User: I want to learn what makes a small protein bind this target well. The target is a cell wall surface anchor family protein from the bacterium Streptococcus pneumoniae, possibly just one domain of it. Target sequence: MVPKTATSTETKTITRIIHYVDKVTNQNVKEDVVQPVTLSRTKTENKVTGVVTYGEWTTGNWDEVISGKIDKYKDPDIPTVESQEVTSDSSDKEITVRYDRLSTPDKPTPEPGTPKLKLQ
The binder is a 90-residue minibinder. Starting design: SKYISRFIIYLLKIYDGLIGGQISKEEFKKELDEAIEKLKNEAPESKDKAEEIRKEFKEALKDDDMDEEDFQKFLKKVLKEKFGIKINFN

The predicted pose of the binder on its target:
Amino acid sequence: MVPKTATSTETKTITRIIHYVDKVTNQNVKEDVVQPVTLSRTKTENKVTGVVTYGEWTTGNWDEVISGKIDKYKDPDIPTVESQEVTSDSSDKEITVRYDRLSTPDKPTPEPGTPKLKLQ
Amino acid sequence: SKYISRFIIYLLKIYDGLIGGQISKEEFKKELDEAIEKLKNEAPESKDKAEEIRKEFKEALKDDDMDEEDFQKFLKKVLKEKFGIKINFN
Repeated sequence: MVPKTATSTETKTITRIIHYVDKVTNQNVKEDVVQPVTLSRTKTENKVTGVVTYGEWTTGNWDEVISGKIDKYKDPDIPTVESQEVTSDSSDKEITVRYDRLSTPDKPTPEPGTPKLKLQ
Repeated sequence: SKYISRFIIYLLKIYDGLIGGQISKEEFKKELDEAIEKLKNEAPESKDKAEEIRKEFKEALKDDDMDEEDFQKFLKKVLKEKFGIKINFN
């Protein structure tokens, strides 16, 4: 009797989310970036015995994300969210990039001196 | 918020299971319903958006002709419209 096997692919998805907020108000200053990475491995079942064996998990990567400049804000506390390898042991991750508003008010236009004339 | 982030992370996991054939459409609908109810309970301010997402996914799942690329486009569109997020797939 020839053993029968079934081969399939098992996957898992591990996600990094990057939030971009005003550090005082916690309101978003731009859209969240969501970076899912899907890993896979082979799964082989012996249909006669019910025994299951697995191949090795693949690995992946969360690519770097440059935070960027936002008008009216200083540079963010994390200028670049770095690239990071993702393995089957990795966990989902959230990173908050905080922007501080420029504190300097608009420079007032100097008021020109108007000489007073007294006619007399 | 953290509740919306957790919902998105979970949704991406079951979406992956659906596309990869690890769960059926019926299993996906069940998991989606549970995740939606959890989101509504934990973040009541998102209740209307959560119900809109449920409706849009259930309509999309009626289309047997959608391939993986179609589902990715649908997913990116819905989450951007409802939660203002940008998804970067590999």
How does it sit on the target?

Expert: It uses two surfaces. The first is helix 1. There, S5 hydrogen-bonds to the target's H19 and E94, I8 packs against V34, I9 sits among T15, I17 and D92, and L12 rests on P36. K13 pairs its charge with the target's D92 and hydrogen-bonds to the backbone of T13, while D16 hydrogen-bonds to T11 and T13. Just past the helix, Q22 hydrogen-bonds to T11, both side chain and backbone.

The second surface is the binder's C-terminal strand, which runs beside a target strand. K86 and N88 make backbone-to-backbone hydrogen bonds there, I85 packs on D32 and V34, and I87 and the neighbouring F89 cover P36.

All of this, structures and binding effects alike, comes from computer models, not from experiments. Each swap is tried on the best design so far, the template, which for now is the starting design.

User: The first round puts a proline in helix 1: K to P at position 13. What happens?

Expert: This swap is predicted to diminish binding severely, so the template stays as it is. K13 starts with a salt bridge to the target's D92 and a hydrogen bond to the backbone of T13. Proline can do neither with its side chain, and it also tends to disrupt a helix, which probably adds to the damage. The model finds no reliable placement for P13, so its new surroundings can't be read.

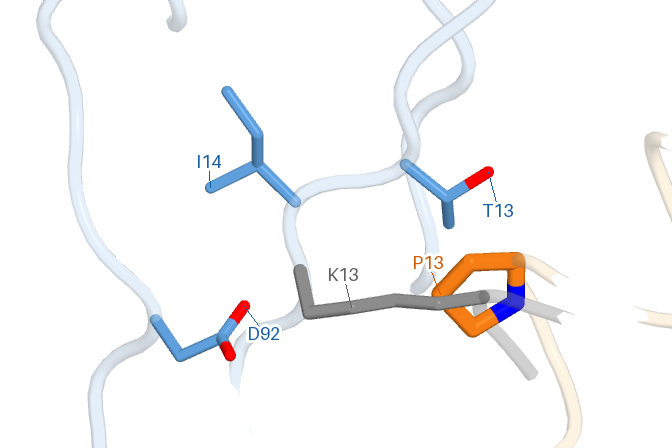
Binder position 13 with K to P, the old side chain in gray and the new one in orange, near the target's T13, I14 and D92 in blue. The close-ups each come from a single predicted structure, whose polar contacts are dashed; the discussion ignores those that don't recur across predictions.

User: Next is Q to K at position 22, in the loop after helix 1. Does the extra charge matter?

Expert: The complex is predicted to be destabilized, though not drastically, and Q22 stays in the template. Q22 holds the target's T11 twice, through its backbone and its side chain. K22 keeps only the hydrogen bond to the backbone. Elsewhere, I85 no longer packs on the target's D32. The likeliest reason is the lost side-chain hydrogen bond, since lysine's positive charge finds no partner here to make up for it.

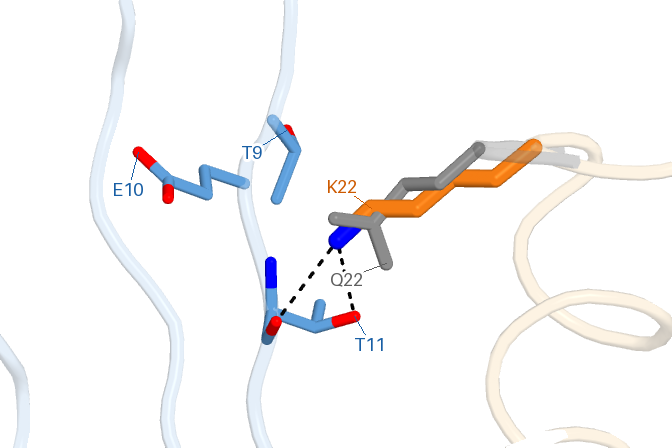
Binder position 22 with Q to K, beside the target's T9, E10 and T11.

User: Now L to D at position 12. What does L12 do, and how does D12 compare?

Expert: D12 is predicted to bind far more weakly, and the swap is dropped. L12 lies on helix 1 and covers the target's P36, a greasy contact between two nonpolar side chains. Aspartate is shorter and carries a negative charge, so it would be expected to give up that contact and gain little from proline. The model can't place D12 with confidence, so this reading rests on what L12 does.

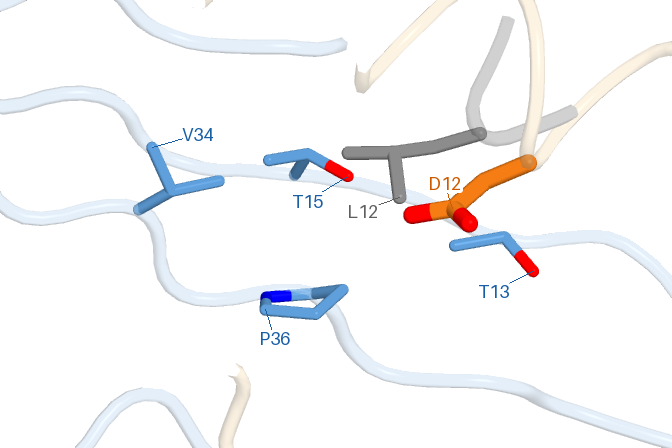
Binder position 12 with L to D, near the target's T13, T15, V34 and P36.

User: S to T at position 5 looks gentle, since both side chains carry a hydroxyl. How does it fare?

Expert: Small as it looks, it is predicted to weaken binding greatly, and S5 stays. S5 hydrogen-bonds to the target's H19 and E94 near the start of helix 1. T5 keeps a hydroxyl but loses both hydrogen bonds, and instead packs against I17 and E94. The extra methyl group may take up room that the serine leaves free.

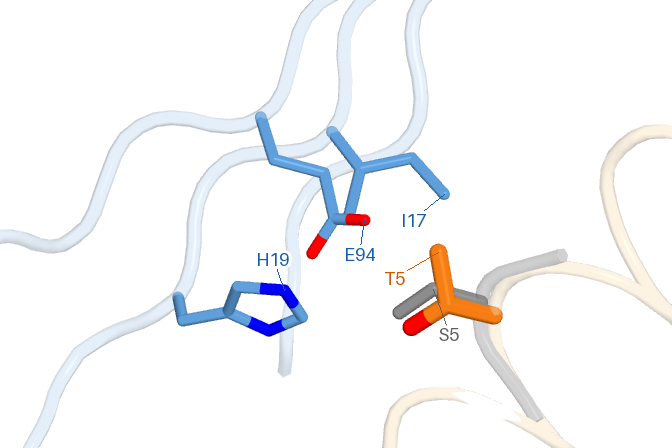
Binder position 5 with S to T, next to the target's I17, H19 and E94.

User: What about a fully greasy side chain at the same place, S to L at position 5?

Expert: Binding is again predicted to fall sharply, so the template is unchanged. L5 can't form the hydrogen bonds that S5 makes with H19 and E94, and it is bulkier too. A nonpolar side chain seems a poor match for two polar target residues. No trustworthy position emerges for L5, so what it touches instead remains unknown.

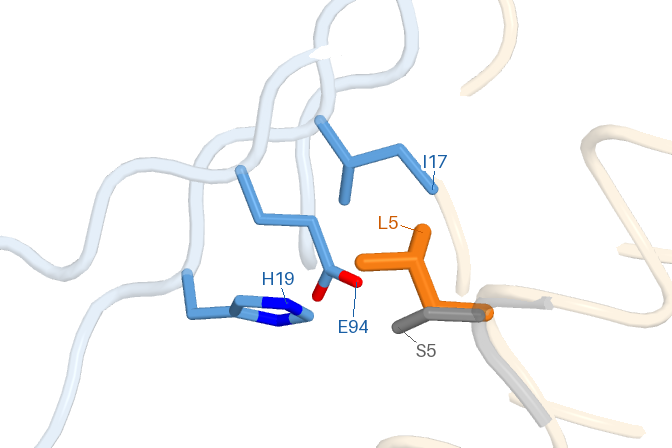
Binder position 5 with S to L, the variant laid onto the earlier design's pose, near the target's I17, H19 and E94.

User: Back to position 13, this time K to T. Is a small polar side chain enough there?

Expert: Not according to the model: T13 on the binder is predicted to destabilize the complex strongly, and K13 is kept. The salt bridge to the target's D92 and the hydrogen bond to the backbone of the target's T13 both disappear, leaving only a faint touch on that threonine. Threonine is uncharged and much shorter than lysine, so it probably can't reach what lysine reaches. A new hydrogen bond from the binder's N90 to the backbone of the target's N61 doesn't make up the difference.

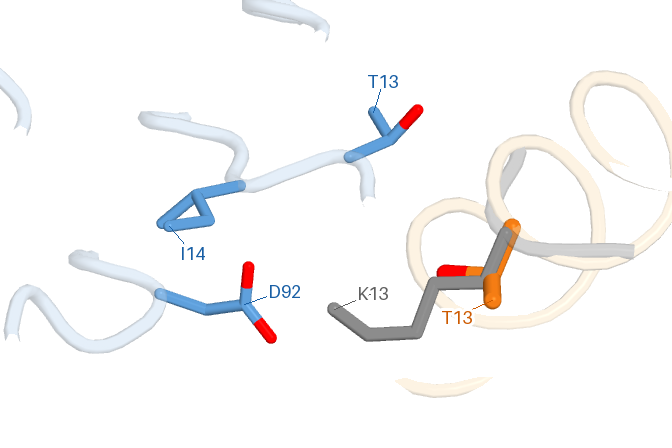
Binder position 13 with K to T, facing the target's T13, I14 and D92.

User: The next round goes to the end of helix 1, with G to S at position 20. G20 has no steady contact with the target, so what can change?

Expert: This one is predicted to bind more tightly, and S20 is carried forward into the template. The contacts explain little of it, because S20 only grazes the target's T11. A possible reason lies within the binder: glycine is the most flexible residue, and serine may hold the end of the helix more firmly.

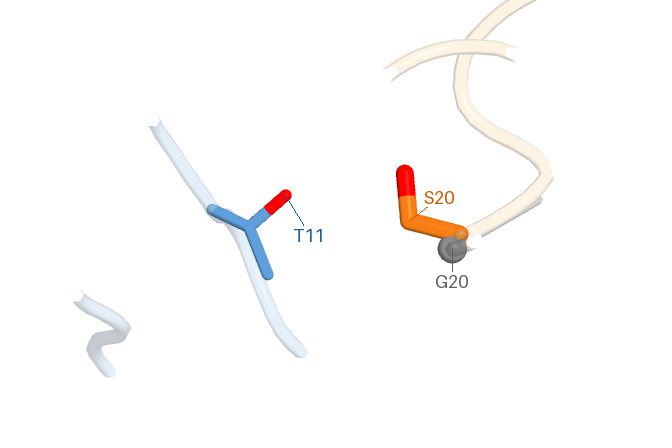
Binder position 20 with G to S, near the target's T11.

User: With S20 in the template, K to Y at position 13 comes up. Could an aromatic ring work there?

Expert: It is predicted to diminish binding by a wide margin, so K13 remains. Y13 is large, but it makes no lasting contact with the target, and both the salt bridge to D92 and the hydrogen bond to the backbone of T13 are gone. Size alone doesn't replace lysine here; a bulky ring with no positive charge seems a poor fit beside an acidic residue.

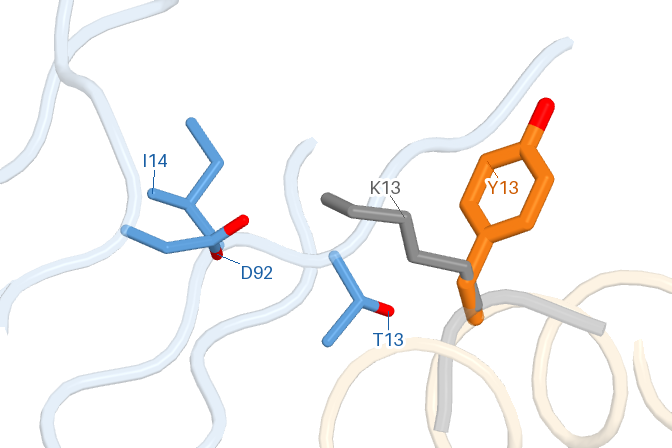
Binder position 13 with K to Y, near the target's T13, I14 and D92.

User: One turn further along the helix, D to S at position 16. What does D16 contribute?

Expert: Less than its contacts suggest: the swap is predicted to leave binding about level, and the template keeps D16. The aspartate hydrogen-bonds to the target's T11 and T13 and packs on T13. S16 is smaller and uncharged, and holds on to just the hydrogen bond to T13. That remaining bond may be enough, as threonine is a neutral partner that doesn't require a charge.

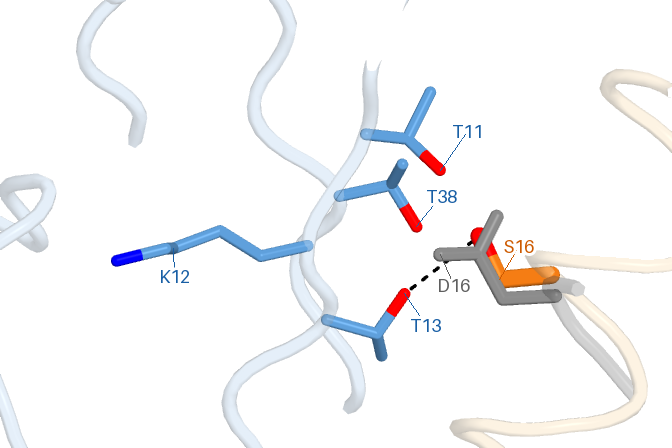
Binder position 16 with D to S, among the target's T11, K12, T13 and T38.

User: Then a charge goes into the middle of the helix face: I to E at position 9. What is the effect?

Expert: A large loss in binding is predicted, and I9 stays. I9 packs against the target's T15, I17 and D92. E9 still touches T15, but its negative charge now lies close to D92, which is negative too, and like charges repel. The disturbance spreads: S5 loses its hydrogen bonds to H19 and E94, and I8 no longer packs on V34.

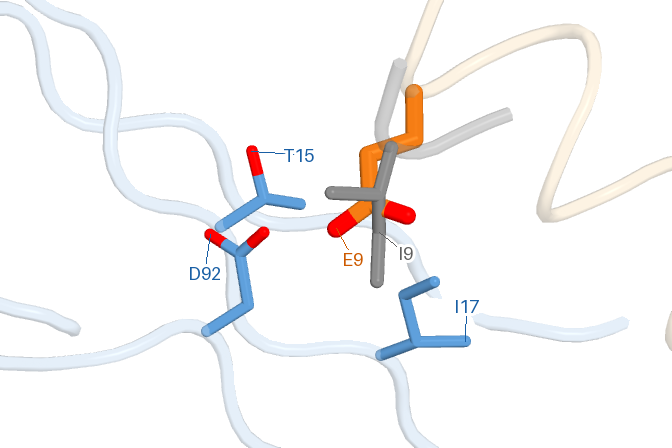
Binder position 9 with I to E, near the target's T15, I17 and D92.

User: At the other end of the binder, F to Y at position 89. Does adding a hydroxyl to the ring change anything?

Expert: Hardly: the complex is predicted to be about as stable as before, and F89 is retained. Both rings pack on the target's P36. Tyrosine is essentially phenylalanine with a hydroxyl, and that group finds no partner on the target, which fits the flat result.

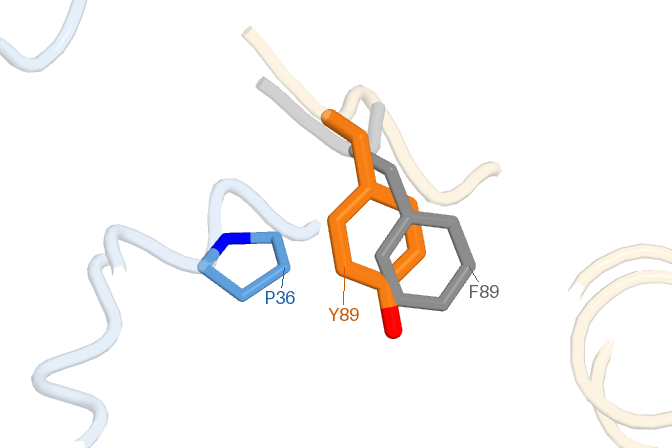
Binder position 89 with F to Y, against the target's P36.

User: Now the C-terminal strand, with I to V at position 85. What does trimming that side chain do?

Expert: It is predicted to boost binding, so V85 joins S20 in the template. V85 packs on the target's D32 and V34 just as I85 does, so the direct contacts don't account for the gain. Valine is slightly smaller and also suits a strand, which may let this edge settle better. Over on helix 1, D16 picks up a hydrogen bond to the backbone of the target's T13, though whether that drives the improvement is unclear.

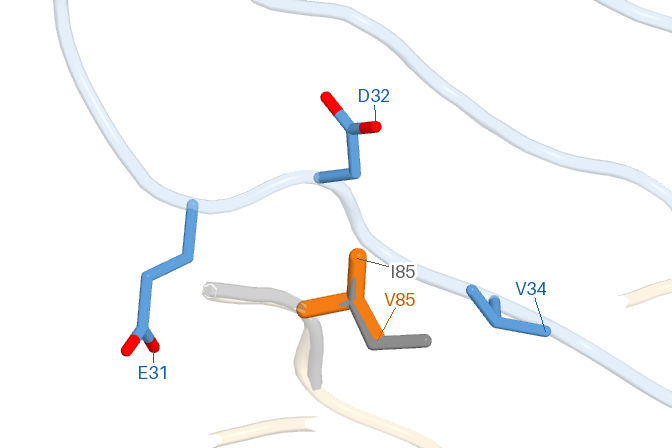
Binder position 85 with I to V, beside the target's E31, D32 and V34.

User: On this updated template, position 12 returns with L to Q. It is polar, but uncharged. How does it do?

Expert: Q12 is predicted to bind far more weakly, and L12 stays put. As with D12, the model offers no dependable pose. Glutamine is closer to leucine in size than aspartate is and has no charge, so the shared problem is probably polarity: the target's P36 offers a nonpolar surface that L12 covers well.

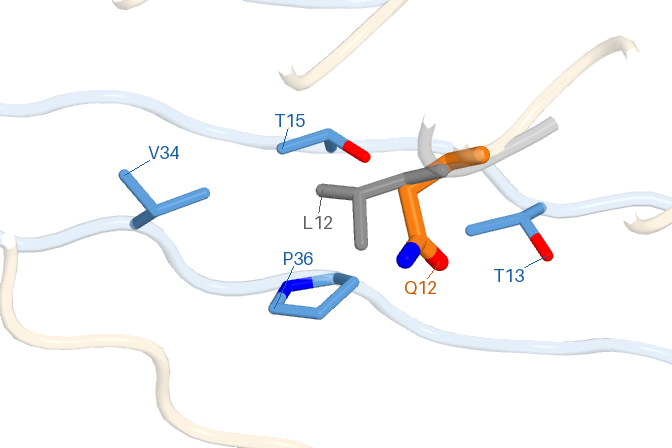
Binder position 12 with L to Q, near the target's T13, T15, V34 and P36.

User: Next to V85 on the strand, K to A at position 86 removes a long charged side chain. What follows?

Expert: Very little: predicted binding holds steady, and K86 remains in the template. This residue meets the target through its backbone, which hydrogen-bonds to the backbone of D32 and V34. A86 keeps both links. Since the lysine side chain has no listed contact of its own, losing it would be expected to cost little.

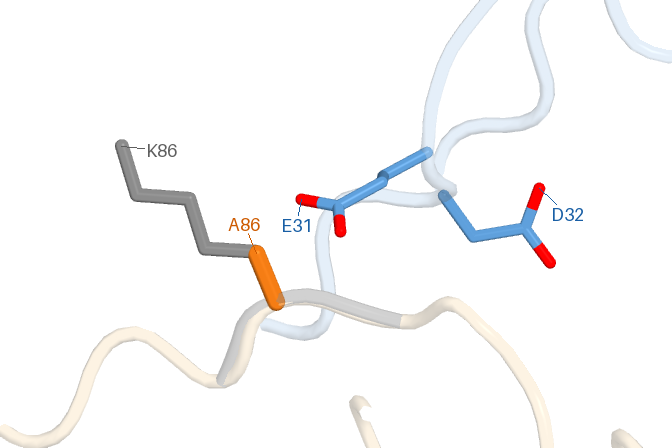
Binder position 86 with K to A, near the target's E31 and D32.

User: Position 13 again, now K to Q. It has no charge, but it is longer than threonine. Where does it land?

Expert: Roughly level with the template in predicted binding, so K13 is kept. That is surprising, because Q13 only brushes the target's T13 and D92, the salt bridge is gone, and D16 loses its hydrogen bond to the backbone of T13. So the missing charge can't by itself explain the heavy losses with P, T and Y. Perhaps a long, flexible polar side chain is tolerated where a short or bulky one is not.

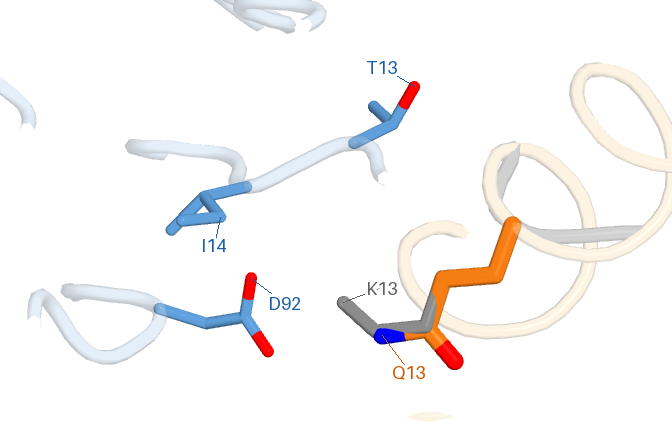
Binder position 13 with K to Q, near the target's T13, I14 and D92.

User: And L to R at position 12, a long side chain with a positive charge?

Expert: The complex is predicted to be heavily destabilized, and L12 survives again. R12 gets no confident placement, so there are no new contacts to weigh. Arginine has the length to reach across the surface, but its charge is a poor substitute for a greasy side chain on P36. Negative, neutral and positive polar side chains all fare badly here.

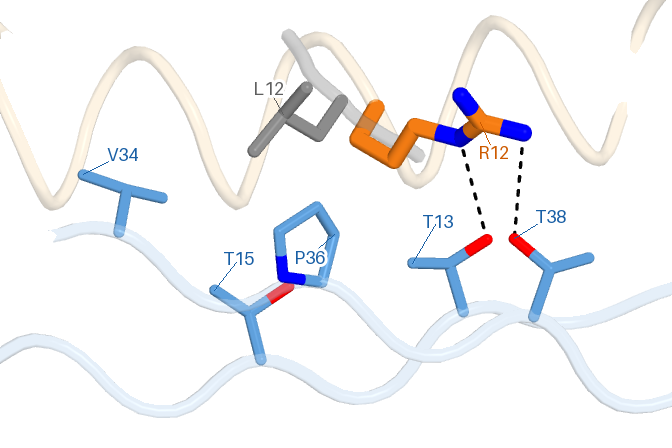
Binder position 12 with R in place of L, near the target's T13, T15, V34, P36 and T38.

User: Position 5 once more, with S to K. E94 is acidic, so does a lysine help?

Expert: No, binding is predicted to drop steeply, and S5 stays. Yet K5 looks busy: it forms a salt bridge with the target's E94, hydrogen-bonds to H19, and packs on I17, H19 and E94. In the current template, S5 hydrogen-bonds only to E94. Against those gains, I8 loses its packing on V34, and D16 its hydrogen bond to the backbone of T13. The larger side chain may disturb the helix's fit, but the contacts don't settle it.

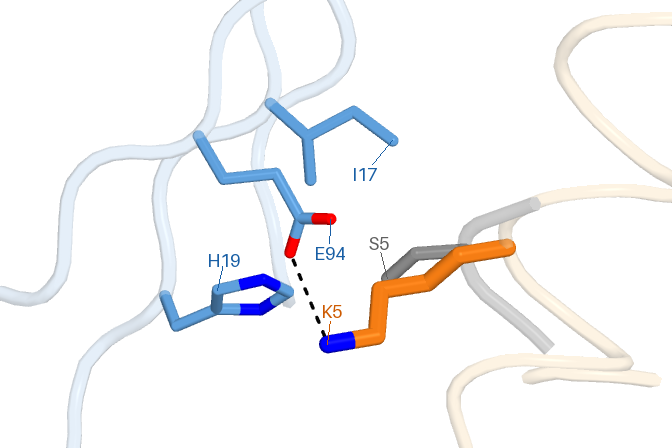
Binder position 5 with S to K, near the target's I17, H19 and E94.

User: F to Y at position 89 is repeated, now with S20 and V85 present. Is the answer any different?

Expert: It is the same: predicted affinity barely moves, and F89 is kept. Y89 packs on the target's P36 as F89 does. D16 loses its hydrogen bond to the backbone of T13, without a clear cost. On either template, the aromatic ring appears to matter more than the hydroxyl.

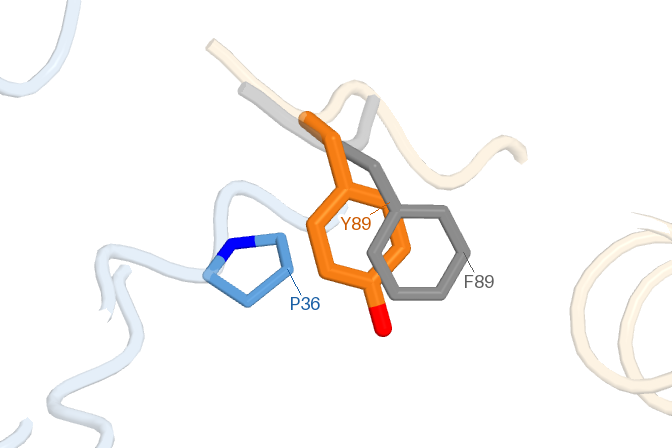
Binder position 89 with F to Y on the later template, against the target's P36.

User: So which design comes out best, and how does it sit on the target?

Expert: The best is the starting design with two swaps, G to S at position 20 and I to V at position 85. Final design: SKYISRFIIYLLKIYDGLISGQISKEEFKKELDEAIEKLKNEAPESKDKAEEIRKEFKEALKDDDMDEEDFQKFLKKVLKEKFGVKINFN
Together they are predicted to bind far more tightly than the start, and the modelled interface is confident. The main helix and strand contacts remain, though S5 now hydrogen-bonds to E94 alone. S20 packs on the target's T11, Q22 also packs on E10, and K80, on helix 4, forms a salt bridge with E31. That last contact can't be credited to either swap.

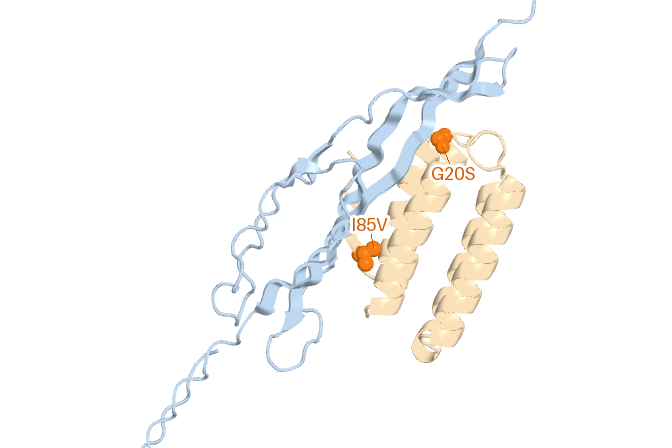
The whole final complex, with the target in pale blue, the binder in pale orange, and the side chains that differ from the start, S20 and V85, as orange spheres.

User: What, then, does this target want from a binder?

Expert: The predictions favor a helix with a greasy stripe and polar flanks, plus a strand that pairs with the target's edge. On the helix, position 12 needs a nonpolar side chain over P36; D, Q and R are all predicted to be costly. Position 9 also favors a nonpolar residue, and a negative charge near D92 is best avoided. Position 5 favors small serine beside H19 and E94: T, L and K all do much worse, even though K gains contacts.

Position 13 favors lysine, near D92 and the backbone of T13. Glutamine is tolerated on the later template, but P, T and Y are poor choices. At position 22, glutamine is preferred to lysine for holding T11. Position 16 is more forgiving, with serine about as good as aspartate.

On the strand, valine at 85 is favored over isoleucine, position 86 works mainly through its backbone, and position 89 accepts either F or Y on P36. Serine at position 20 helps too, perhaps by steadying the helix end. The wider lesson is that counting contacts isn't enough: K5 adds several and is predicted to lose badly, while V85 keeps the same direct ones and is predicted to gain.